The target is a Mor transcription activator family protein from Paracoccus.

Target sequence: MTTAGWIDELEADLGLPARLRLVANAGGQRRPIPHMASAGNSKLAGEVGADVARWLASRFAGEDIDIPNDTSTARSAKSARLVADILEAGLTEPTRSANDLARAHGVTRRWVVMLRAALRAERTAADDQLPLF

Starting binder sequence: SRAEKRIAAEEILEALRDLLSEIKGKKHLSKEEKAIKKKVKYLIKQAEKILKTGDFTDLLSVANQGAEAVWAFGQ

Structure prediction before any mutation:
Amino acid sequence: MTTAGWIDELEADLGLPARLRLVANAGGQRRPIPHMASAGNSKLAGEVGADVARWLASRFAGEDIDIPNDTSTARSAKSARLVADILEAGLTEPTRSANDLARAHGVTRRWVVMLRAALRAERTAADDQLPLF
Amino acid sequence: SRAEKRIAAEEILEALRDLLSEIKGKKHLSKEEKAIKKKVKYLIKQAEKILKTGDFTDLLSVANQGAEAVWAFGQ
């Protein structure tokens, strides 16, 4: 398993929510990485976001790579479980309140709200090939 | 959809306004906390602009920066 510097670079380039979404949806999997031309519309993009899929394509197009589970740091492990629970509760009509998720994970309500917003923004970006006003 | 984009922008704004309120309630801010306050004020303005104009080009960027600010303050 790679202790891969690339995921730290991904976080530096795209932000923590992007890293967490990648780990939550594909962590521990071996995935084929699309070529750049199709990356934004790939199955991978639908799962982890078009920005993540394009980032991976720029470095690993056409390769199979192992996505880190990334549970070795307290921040990454705690955040990955929270993201998974947010997604399981649903973004449209959540089955768990932000307060309940915050209490369950020992984080602030604002963190849950912020992560949910980032996941929603990423989902809508993945649906668009050319964002319009 | 545009409706989902507006919901995301509103959630970002709610979270950032909550953080700013907490920062303003502290009697003493570290250098790092002062920098976070400045960043949060900027991001609030960006989220407000997005909602006012309906231009969601920067939505994801604002969301990611907002998450970093919220995380940094809780460290």
């Amino acid at each position: 398993m790679t202790t891969a510097g690339w995921i730290d670079e991904l976080e530096a380039d795209l932000g923590l929510p992007a890293r967490l979404r990648l780990v939550a949806n594909a962590g521990g999997q071996r995935r084929p990485i699309p070529h750049m031309a199709s990356a934004g519309n790939s199955k991978l993009a639908g799962e982890v976001g078009a920005d993540v899929a394009r980032w991976l394509a720029s470095r690993f197009a056409g390769e199979d790579i192992d996505i880190p589970n990334d549970t070795s740091t307290a921040r990454s492990a705690k955040s990955a479980r929270l993201v998974a629970d947010i997604l399981e509760a649903g973004l449209t009509e959540p089955t768990r309140s932000a307060n309940d998720l915050a209490r369950a994970h020992g984080v602030t309500r604002r963190w849950v709200v912020m992560l949910r917003a980032a996941l929603r923004a990423e989902r809508t970006a993945a649906d668009d090939q050319l964002p319009l006003f | 959809s545009r409706a989902e984009k507006r919901i995301a922008a509103e959630e970002i704004l709610e979270a950032l306004r909550d953080l700013l309120s907490e920062i303003k309630g502290k009697k003493h801010l570290s250098k790092e906390e002062k920098a976070i306050k400045k960043k949060v004020k900027y991001l609030i303005k960006q989220a407000e602009k997005i909602l006012k104009t309906g231009d969601f080009t920067d939505l994801l960027s604002v969301a990611n920066q907002g998450a970093e600010a919220v995380w940094a303050f809780g460290q």

All structures and binding outcomes described here are computed predictions, not measurements.

The first step makes two changes to the starting binder, our initial template: Arg2Trp and Leu19Glu. Arg2 has no lasting contact with the target, while Leu19 rests against the target's Arg110. If the pair is introduced, binding is predicted to weaken, so the template stays. Trp2 makes no stable contact either. Glu19 forms a salt bridge to Arg110, but the binder's Asp18 loses its own, and its Glu4 loses one to the target's Arg123. The new acid may simply compete for an arginine that already has partners.

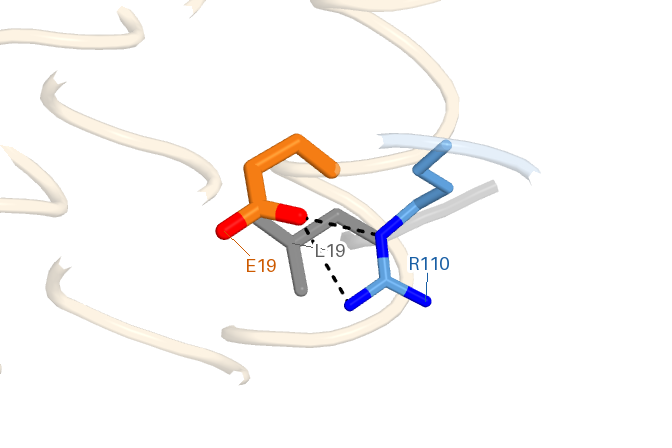
Leu19Glu beside the target's Arg110, with the old side chain in gray, the new one in orange and target residues in blue. Throughout, dashed lines are the polar contacts of just the one model drawn; the text goes by what most predictions agree on, which may be fewer bonds.

Next comes Glu68Ser, in the binder's third helix, where the glutamate only grazes the target's Gly15 and Leu16. The predicted verdict is favorable, and Ser68 enters the template. Serine makes no lasting contact itself, but the binder's Ala67 shifts from the target's Pro17 to Met114, and its Gln75 gains a backbone hydrogen bond to the target's Arg110. Removing a long, charged side chain may let this end of the helix settle differently.

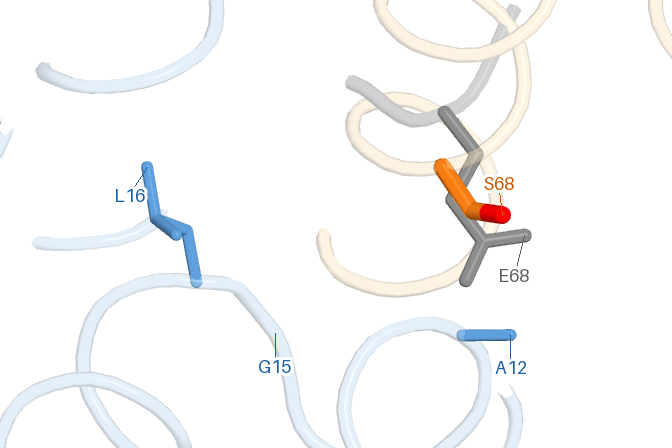
Ser68 replaces Glu68 near the target's Ala12, Gly15 and Leu16.

Ala63Gly removes a methyl group that sits against the target's Ala118. Per the model, this probably impairs recognition, and the change is dropped. Glycine barely reaches the target's Met114 and Ala118, and the backbone hydrogen bond from the binder's Gln75 disappears. The methyl likely fills a small space, and alanine also supports a helix better than glycine does.

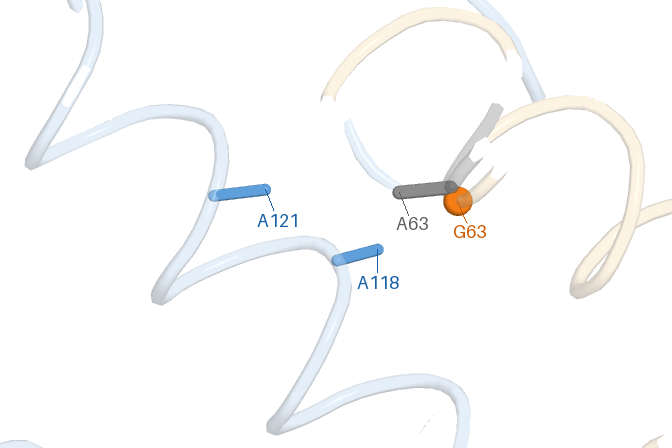
Ala63Gly with the target's Ala118 and Ala121.

The next step pairs Glu11Pro with Leu60Phe. Glu11 forms salt bridges to the target's Arg116 and Arg120 and touches Val113, while Leu60 lies against the target's Ala121 and Glu122. With both introduced, binding is expected to weaken sharply, and neither is kept. The model finds no reliable placement for the binder. Proline removes the charge and tends to break helices, making it a natural suspect, though the phenylalanine may contribute.

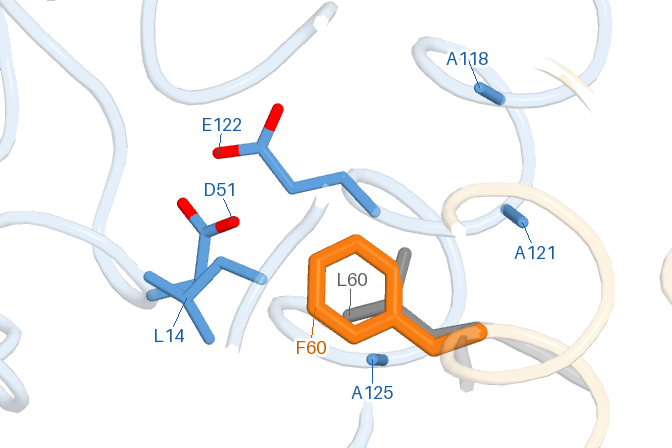
Leu60Phe among target residues including Ala118, Ala121, Glu122 and Ala125.

Glu14Lys reverses the charge of a first-helix residue that pairs with the target's Arg109. The computed verdict is strongly unfavorable, leaving the template as it is. Lys14 finds no stable partner, and the damage spreads: the binder's Glu11 loses the target's Val113 and Arg116, and its Ile7 loses Arg120. A positive charge facing this arginine-rich surface probably pushes the helix away.

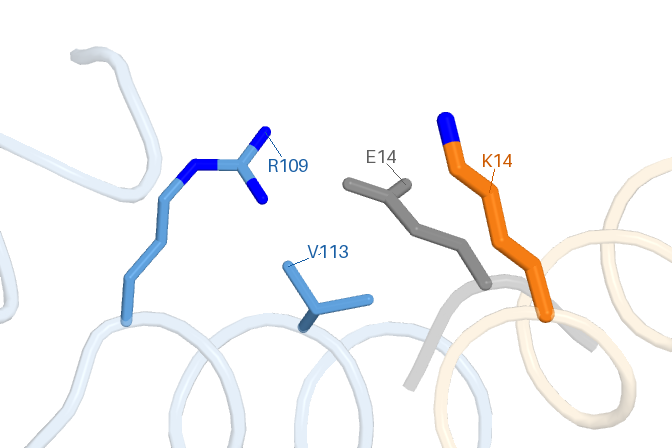
Glu14Lys near the target's Arg109 and Val113.

Asp18Glu and Leu59Val are tried together. Asp18 lies against the target's Arg110 and forms a salt bridge with it, and Leu59 contacts the target's Ala121. The model suggests that recognition suffers greatly, so both are discarded. Each new side chain only brushes its old partner. Although the changes look conservative, reach seems to matter, with one side chain now longer and the other shorter. Their separate effects are unknown.

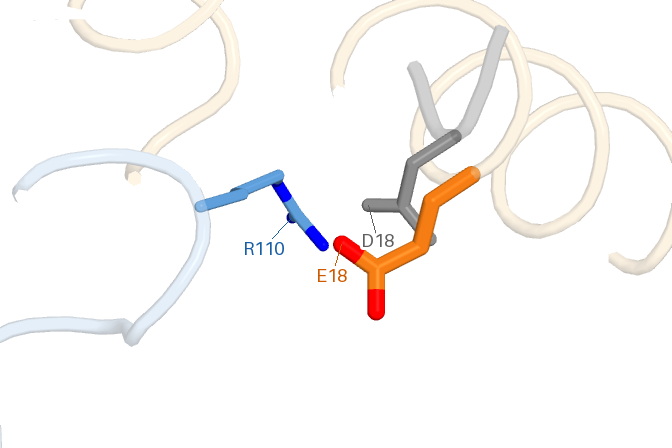
Asp18Glu beside the target's Arg110.

Glu22Gly takes away another acid that forms a salt bridge with the target's Arg110. If it is introduced, predicted binding weakens, and the template keeps Glu22. Glycine makes no lasting contact, and the binder's Asp18 no longer packs against Arg110. A few contacts appear at the end of the third helix, but they apparently cannot make up for the loosened hold on this arginine.

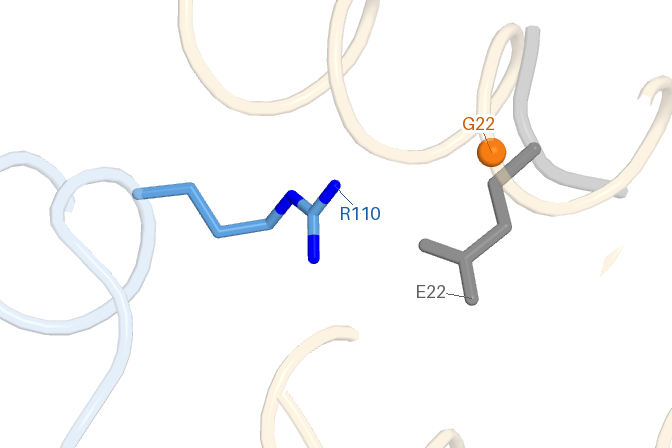
Glu22Gly and the target's Arg110.

Leu60Asn puts a polar group where leucine covers the target's Ala121 and Glu122. The modelled verdict is unfavorable, and leucine stays. Asn60 hydrogen-bonds to the backbone of Glu122 but gives up the packing, while the binder's Glu11 loses its salt bridge to the target's Arg116. A hydrogen bond seems a poor trade for a well-fitted nonpolar side chain here.

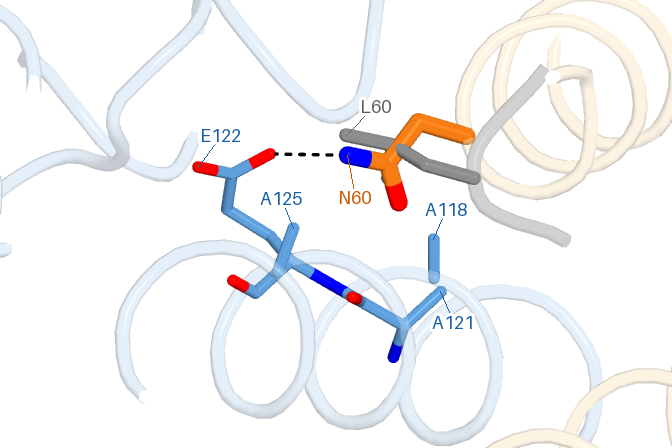
Leu60Asn with the target's Ala118, Ala121, Glu122 and Ala125.

Leu60Phe returns, this time with Lys5Val. Lys5 touches the target's Thr124 and forms a salt bridge to Asp128, while Leu60 sits on the target's Ala121 and Glu122. Per the model, the pair probably impairs recognition severely, and it is set aside. Val5 keeps Thr124 but cannot pair with Asp128. Phe60 keeps leucine's partners, yet the binder's Ile7 comes off the target's Arg120. The lost charge pair, the bulkier ring or both could be responsible.

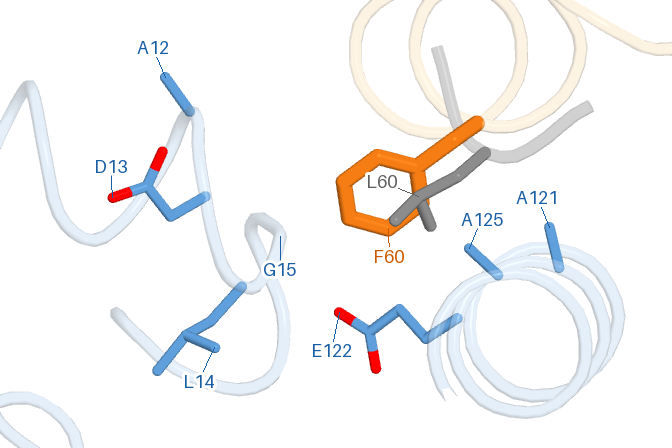
Leu60Phe near target residues including Leu14, Gly15, Ala121 and Glu122.

The following step combines Ile12Thr and Val70Ile. Ile12 contacts the target's Met114 and Ala117, and Val70 nestles against its Arg110, Trp111 and Met114. With these introduced, binding is predicted to improve, and both join the template. Thr12 retains Met114, Ile70 retains all of valine's partners, and the binder's Ala8 now reaches the target's Ala121, though its Leu16 and Ala67 let go of Met114. Less bulk on one helix and more on the other may improve the fit, but neither change can be credited alone.

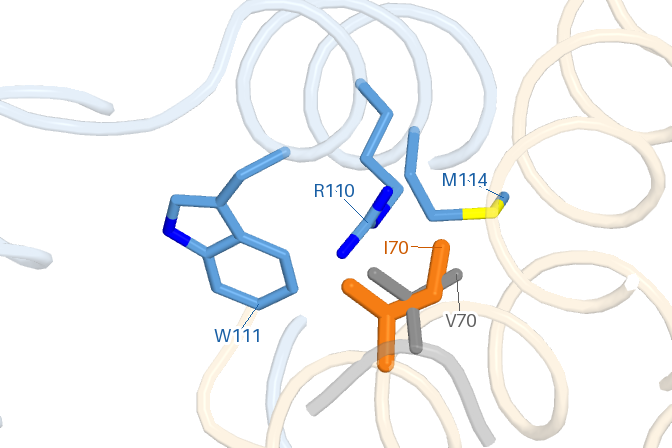
Val70Ile against the target's Arg110, Trp111 and Met114.

Ala15Val and Ile70Ser both alter binder residues that touch the target's Met114, with Ile70 also contacting Arg110 and Trp111. The predicted verdict is heavily unfavorable, so the template is unchanged. No dependable model of the complex emerges. Valine may crowd a space suited to alanine, while serine would leave a largely nonpolar patch uncovered.

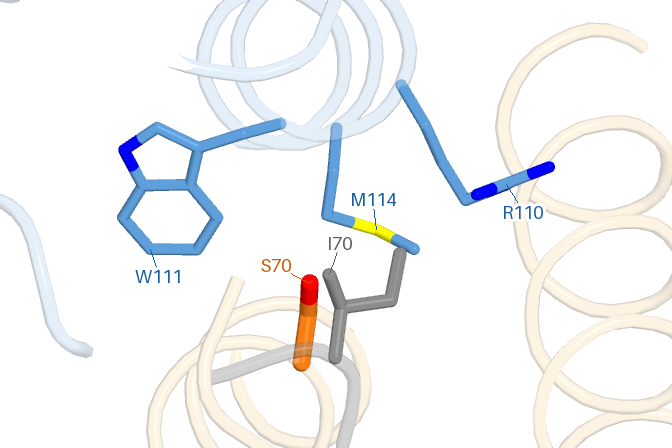
Ile70Ser with the target's Arg110, Trp111 and Met114.

Glu14Tyr revisits the binder's salt bridge to the target's Arg109. According to the model, recognition probably stays about the same, and the template keeps its glutamate. Tyr14 hydrogen-bonds to Arg109 and lays its ring against that residue and the target's Val113. Taken with the lysine result, this suggests that a negative charge is optional here, provided the side chain can still engage the arginine without repelling it.

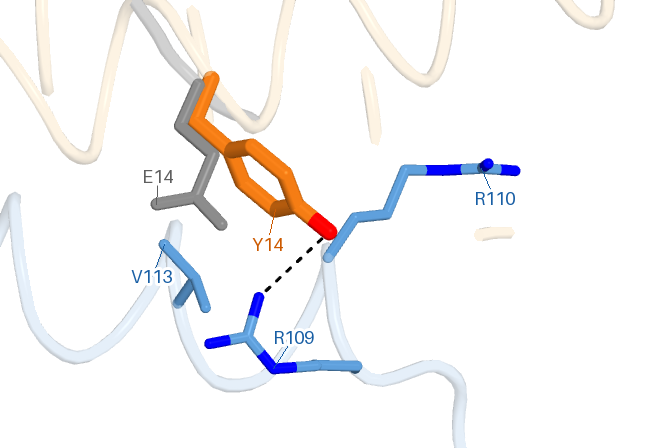
Glu14Tyr beside the target's Arg109, Arg110 and Val113.

Next are Leu60Ala and Ala63Asp, a helical turn apart. Leu60 covers the target's Ala121 and Glu122, and Ala63 meets its Ala118. If both are introduced, computed binding falls steeply, and they are not adopted. Ala60 loses steady contact with the target. Asp63 touches the target's Met114 and Ala118, but places a charge against nonpolar side chains. Both the gap and the poorly matched charge are plausible costs.

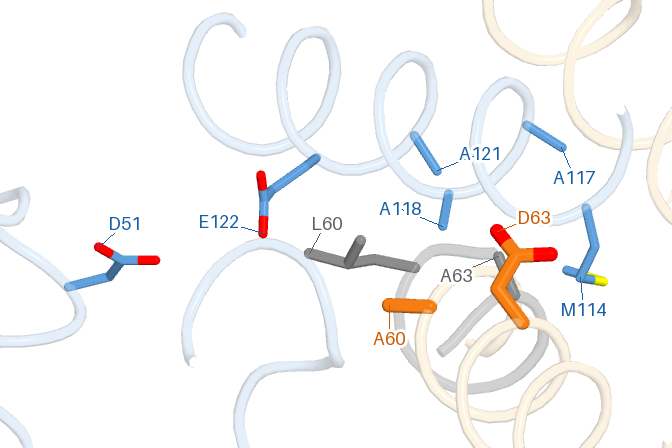
Ala63Asp and Leu60Ala near target residues including Met114, Ala118, Ala121 and Glu122.

Thr12Val is paired with Trp71Tyr. Thr12 touches the target's Met114, while Trp71 lies against the target's Leu16, Arg75, Ser79 and Trp111 and makes a backbone hydrogen bond with Arg75. The predicted verdict is neutral, so Thr12 and Trp71 remain. Val12 still contacts Met114, and Tyr71 preserves most of the tryptophan's interactions, trading Ser79 for a hydrogen bond to the target's Ser76. Both positions appear to tolerate a similar side chain, unless opposing effects cancel.

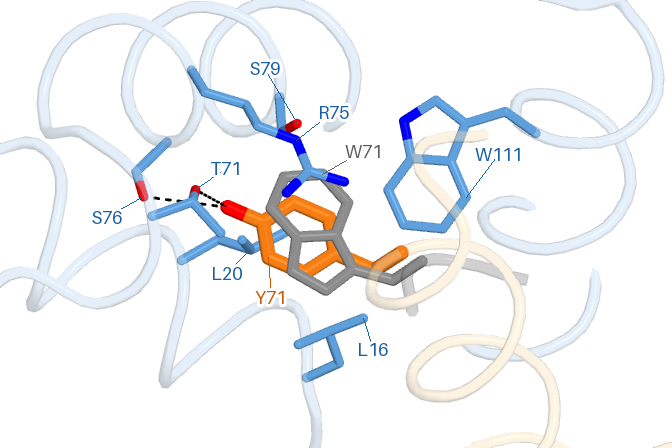
Trp71Tyr among target residues including Leu16, Arg75, Ser76, Ser79 and Trp111.

Glu4Met and Ser21Lys follow. Glu4 touches the target's Thr124 and sits near the like-charged Asp127, whereas Ser21 has no lasting contact. Per the model, the pair probably enhances recognition, and both changes pass into the template. Met4 spreads across the target's Leu91, Thr92, Arg120, Arg123 and Thr124, while Lys21 stays clear of the interface. Broader packing and relief of charge repulsion are a likely explanation, although methionine is not tested alone.

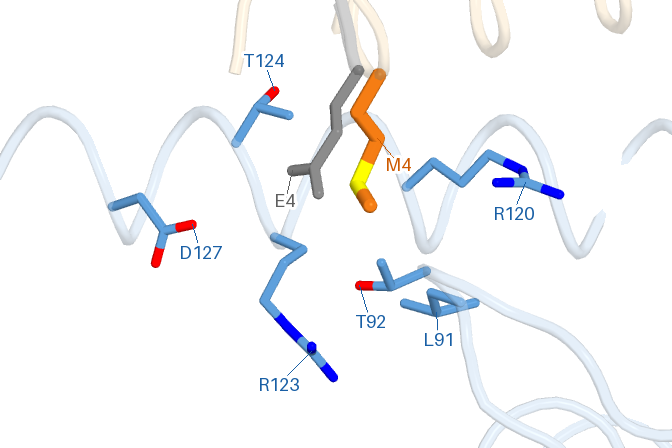
Glu4Met with the target's Leu91, Thr92, Arg120, Arg123, Thr124 and Asp127.

Ala8Gly and Ala67Gly remove a methyl group from each contacting helix. Ala8 fits against the target's Ala117, Arg120 and Ala121, and Ala67 against its Pro17 and Trp111. With both introduced, binding is expected to weaken greatly, and the alanines stay. The glycines only skim the surface, and the binder's Glu11 and Trp71 lose contacts too. Small cavities and floppier helices could each contribute.

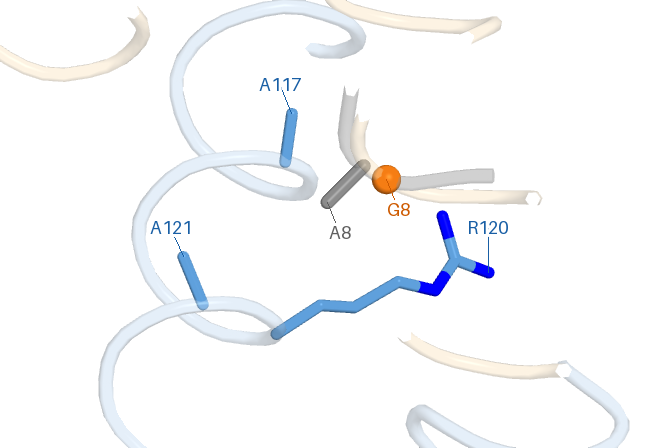
Ala8Gly facing the target's Ala117, Arg120 and Ala121.

Glu11Val comes with Asn64Ala. Glu11 now forms salt bridges to the target's Arg116 and Arg120, packs against Val113, Ala117 and Arg120, and hydrogen-bonds to the Ala117 backbone. Asn64 hydrogen-bonds to the backbone of the target's Leu14 and touches Gly15. The computed verdict is strongly unfavorable, and both are rejected. As in the step with proline at position 11, the binder cannot be placed with confidence. That points toward Glu11 as an anchor, though a second change accompanies it each time.

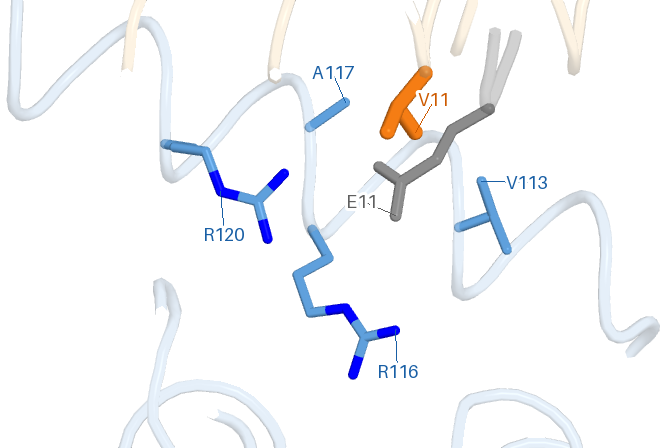
Glu11Val with the target's Val113, Arg116, Ala117 and Arg120.

Leu59Tyr puts an aromatic ring where leucine meets the target's Ala121. The model indicates that recognition is probably much poorer, and the template keeps Leu59. Tyr59 still contacts Ala121 and adds a hydrogen bond to its backbone. However, the binder's Ala8 loses Ala121, its Glu11 stops packing on the target's Arg120, and its Asn64 loses the bond to the target's Leu14. The ring may be too large to let neighboring residues sit properly.

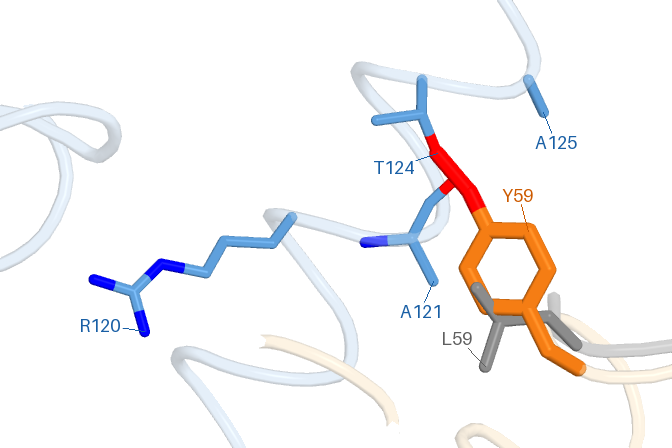
Leu59Tyr near the target's Arg120, Ala121, Thr124 and Ala125.

The best design overall carries Glu4Met, Ile12Thr, Ser21Lys, Glu68Ser and Val70Ile. It is predicted to bind far better than the starting binder, with a confidently modelled interface.

Final binder sequence: SRAMKRIAAEETLEALRDLLKEIKGKKHLSKEEKAIKKKVKYLIKQAEKILKTGDFTDLLSVANQGASAIWAFGQ

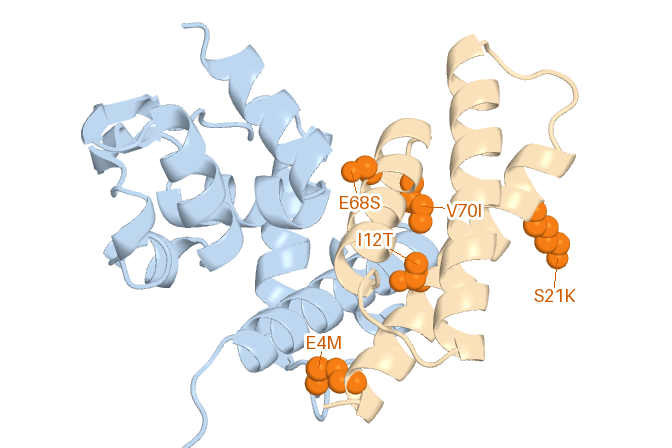
The final complex, with the target in pale blue, the binder in pale orange and side chains that differ from the start as orange spheres.

The predictions favor a binder whose first helix answers the target's arginines with well-placed acids: Glu11 for Arg116 and Arg120, and Asp18 and Glu22 for Arg110. Binder position 14 can meet the target's Arg109 with glutamate or tyrosine. Near the target's Asp127 and Asp128 the preference shifts, and the best design uses a flexible, nonpolar Met4 alongside a positive Lys5.

Elsewhere, the predictions favor close, correctly sized packing. Alanines at binder positions 8, 15, 63 and 67 suit the tight spaces, threonine or valine serves at 12, and leucines at 59 and 60 cover the target's Ala121. The binder's Ile70 and an aromatic residue at 71 lie against the target's Trp111, while its Asn64 bonds to the target's backbone and position 68 does better with serine than glutamate.

The models argue against a positive charge at binder position 14, the loss of Glu11, glycine or proline at helical contacts, large rings at 59 or 60, and polar replacements at 60, 63 or 70, though several of these lessons rest on paired changes. A new hydrogen bond or salt bridge offers little predicted benefit when it displaces packing that already fits.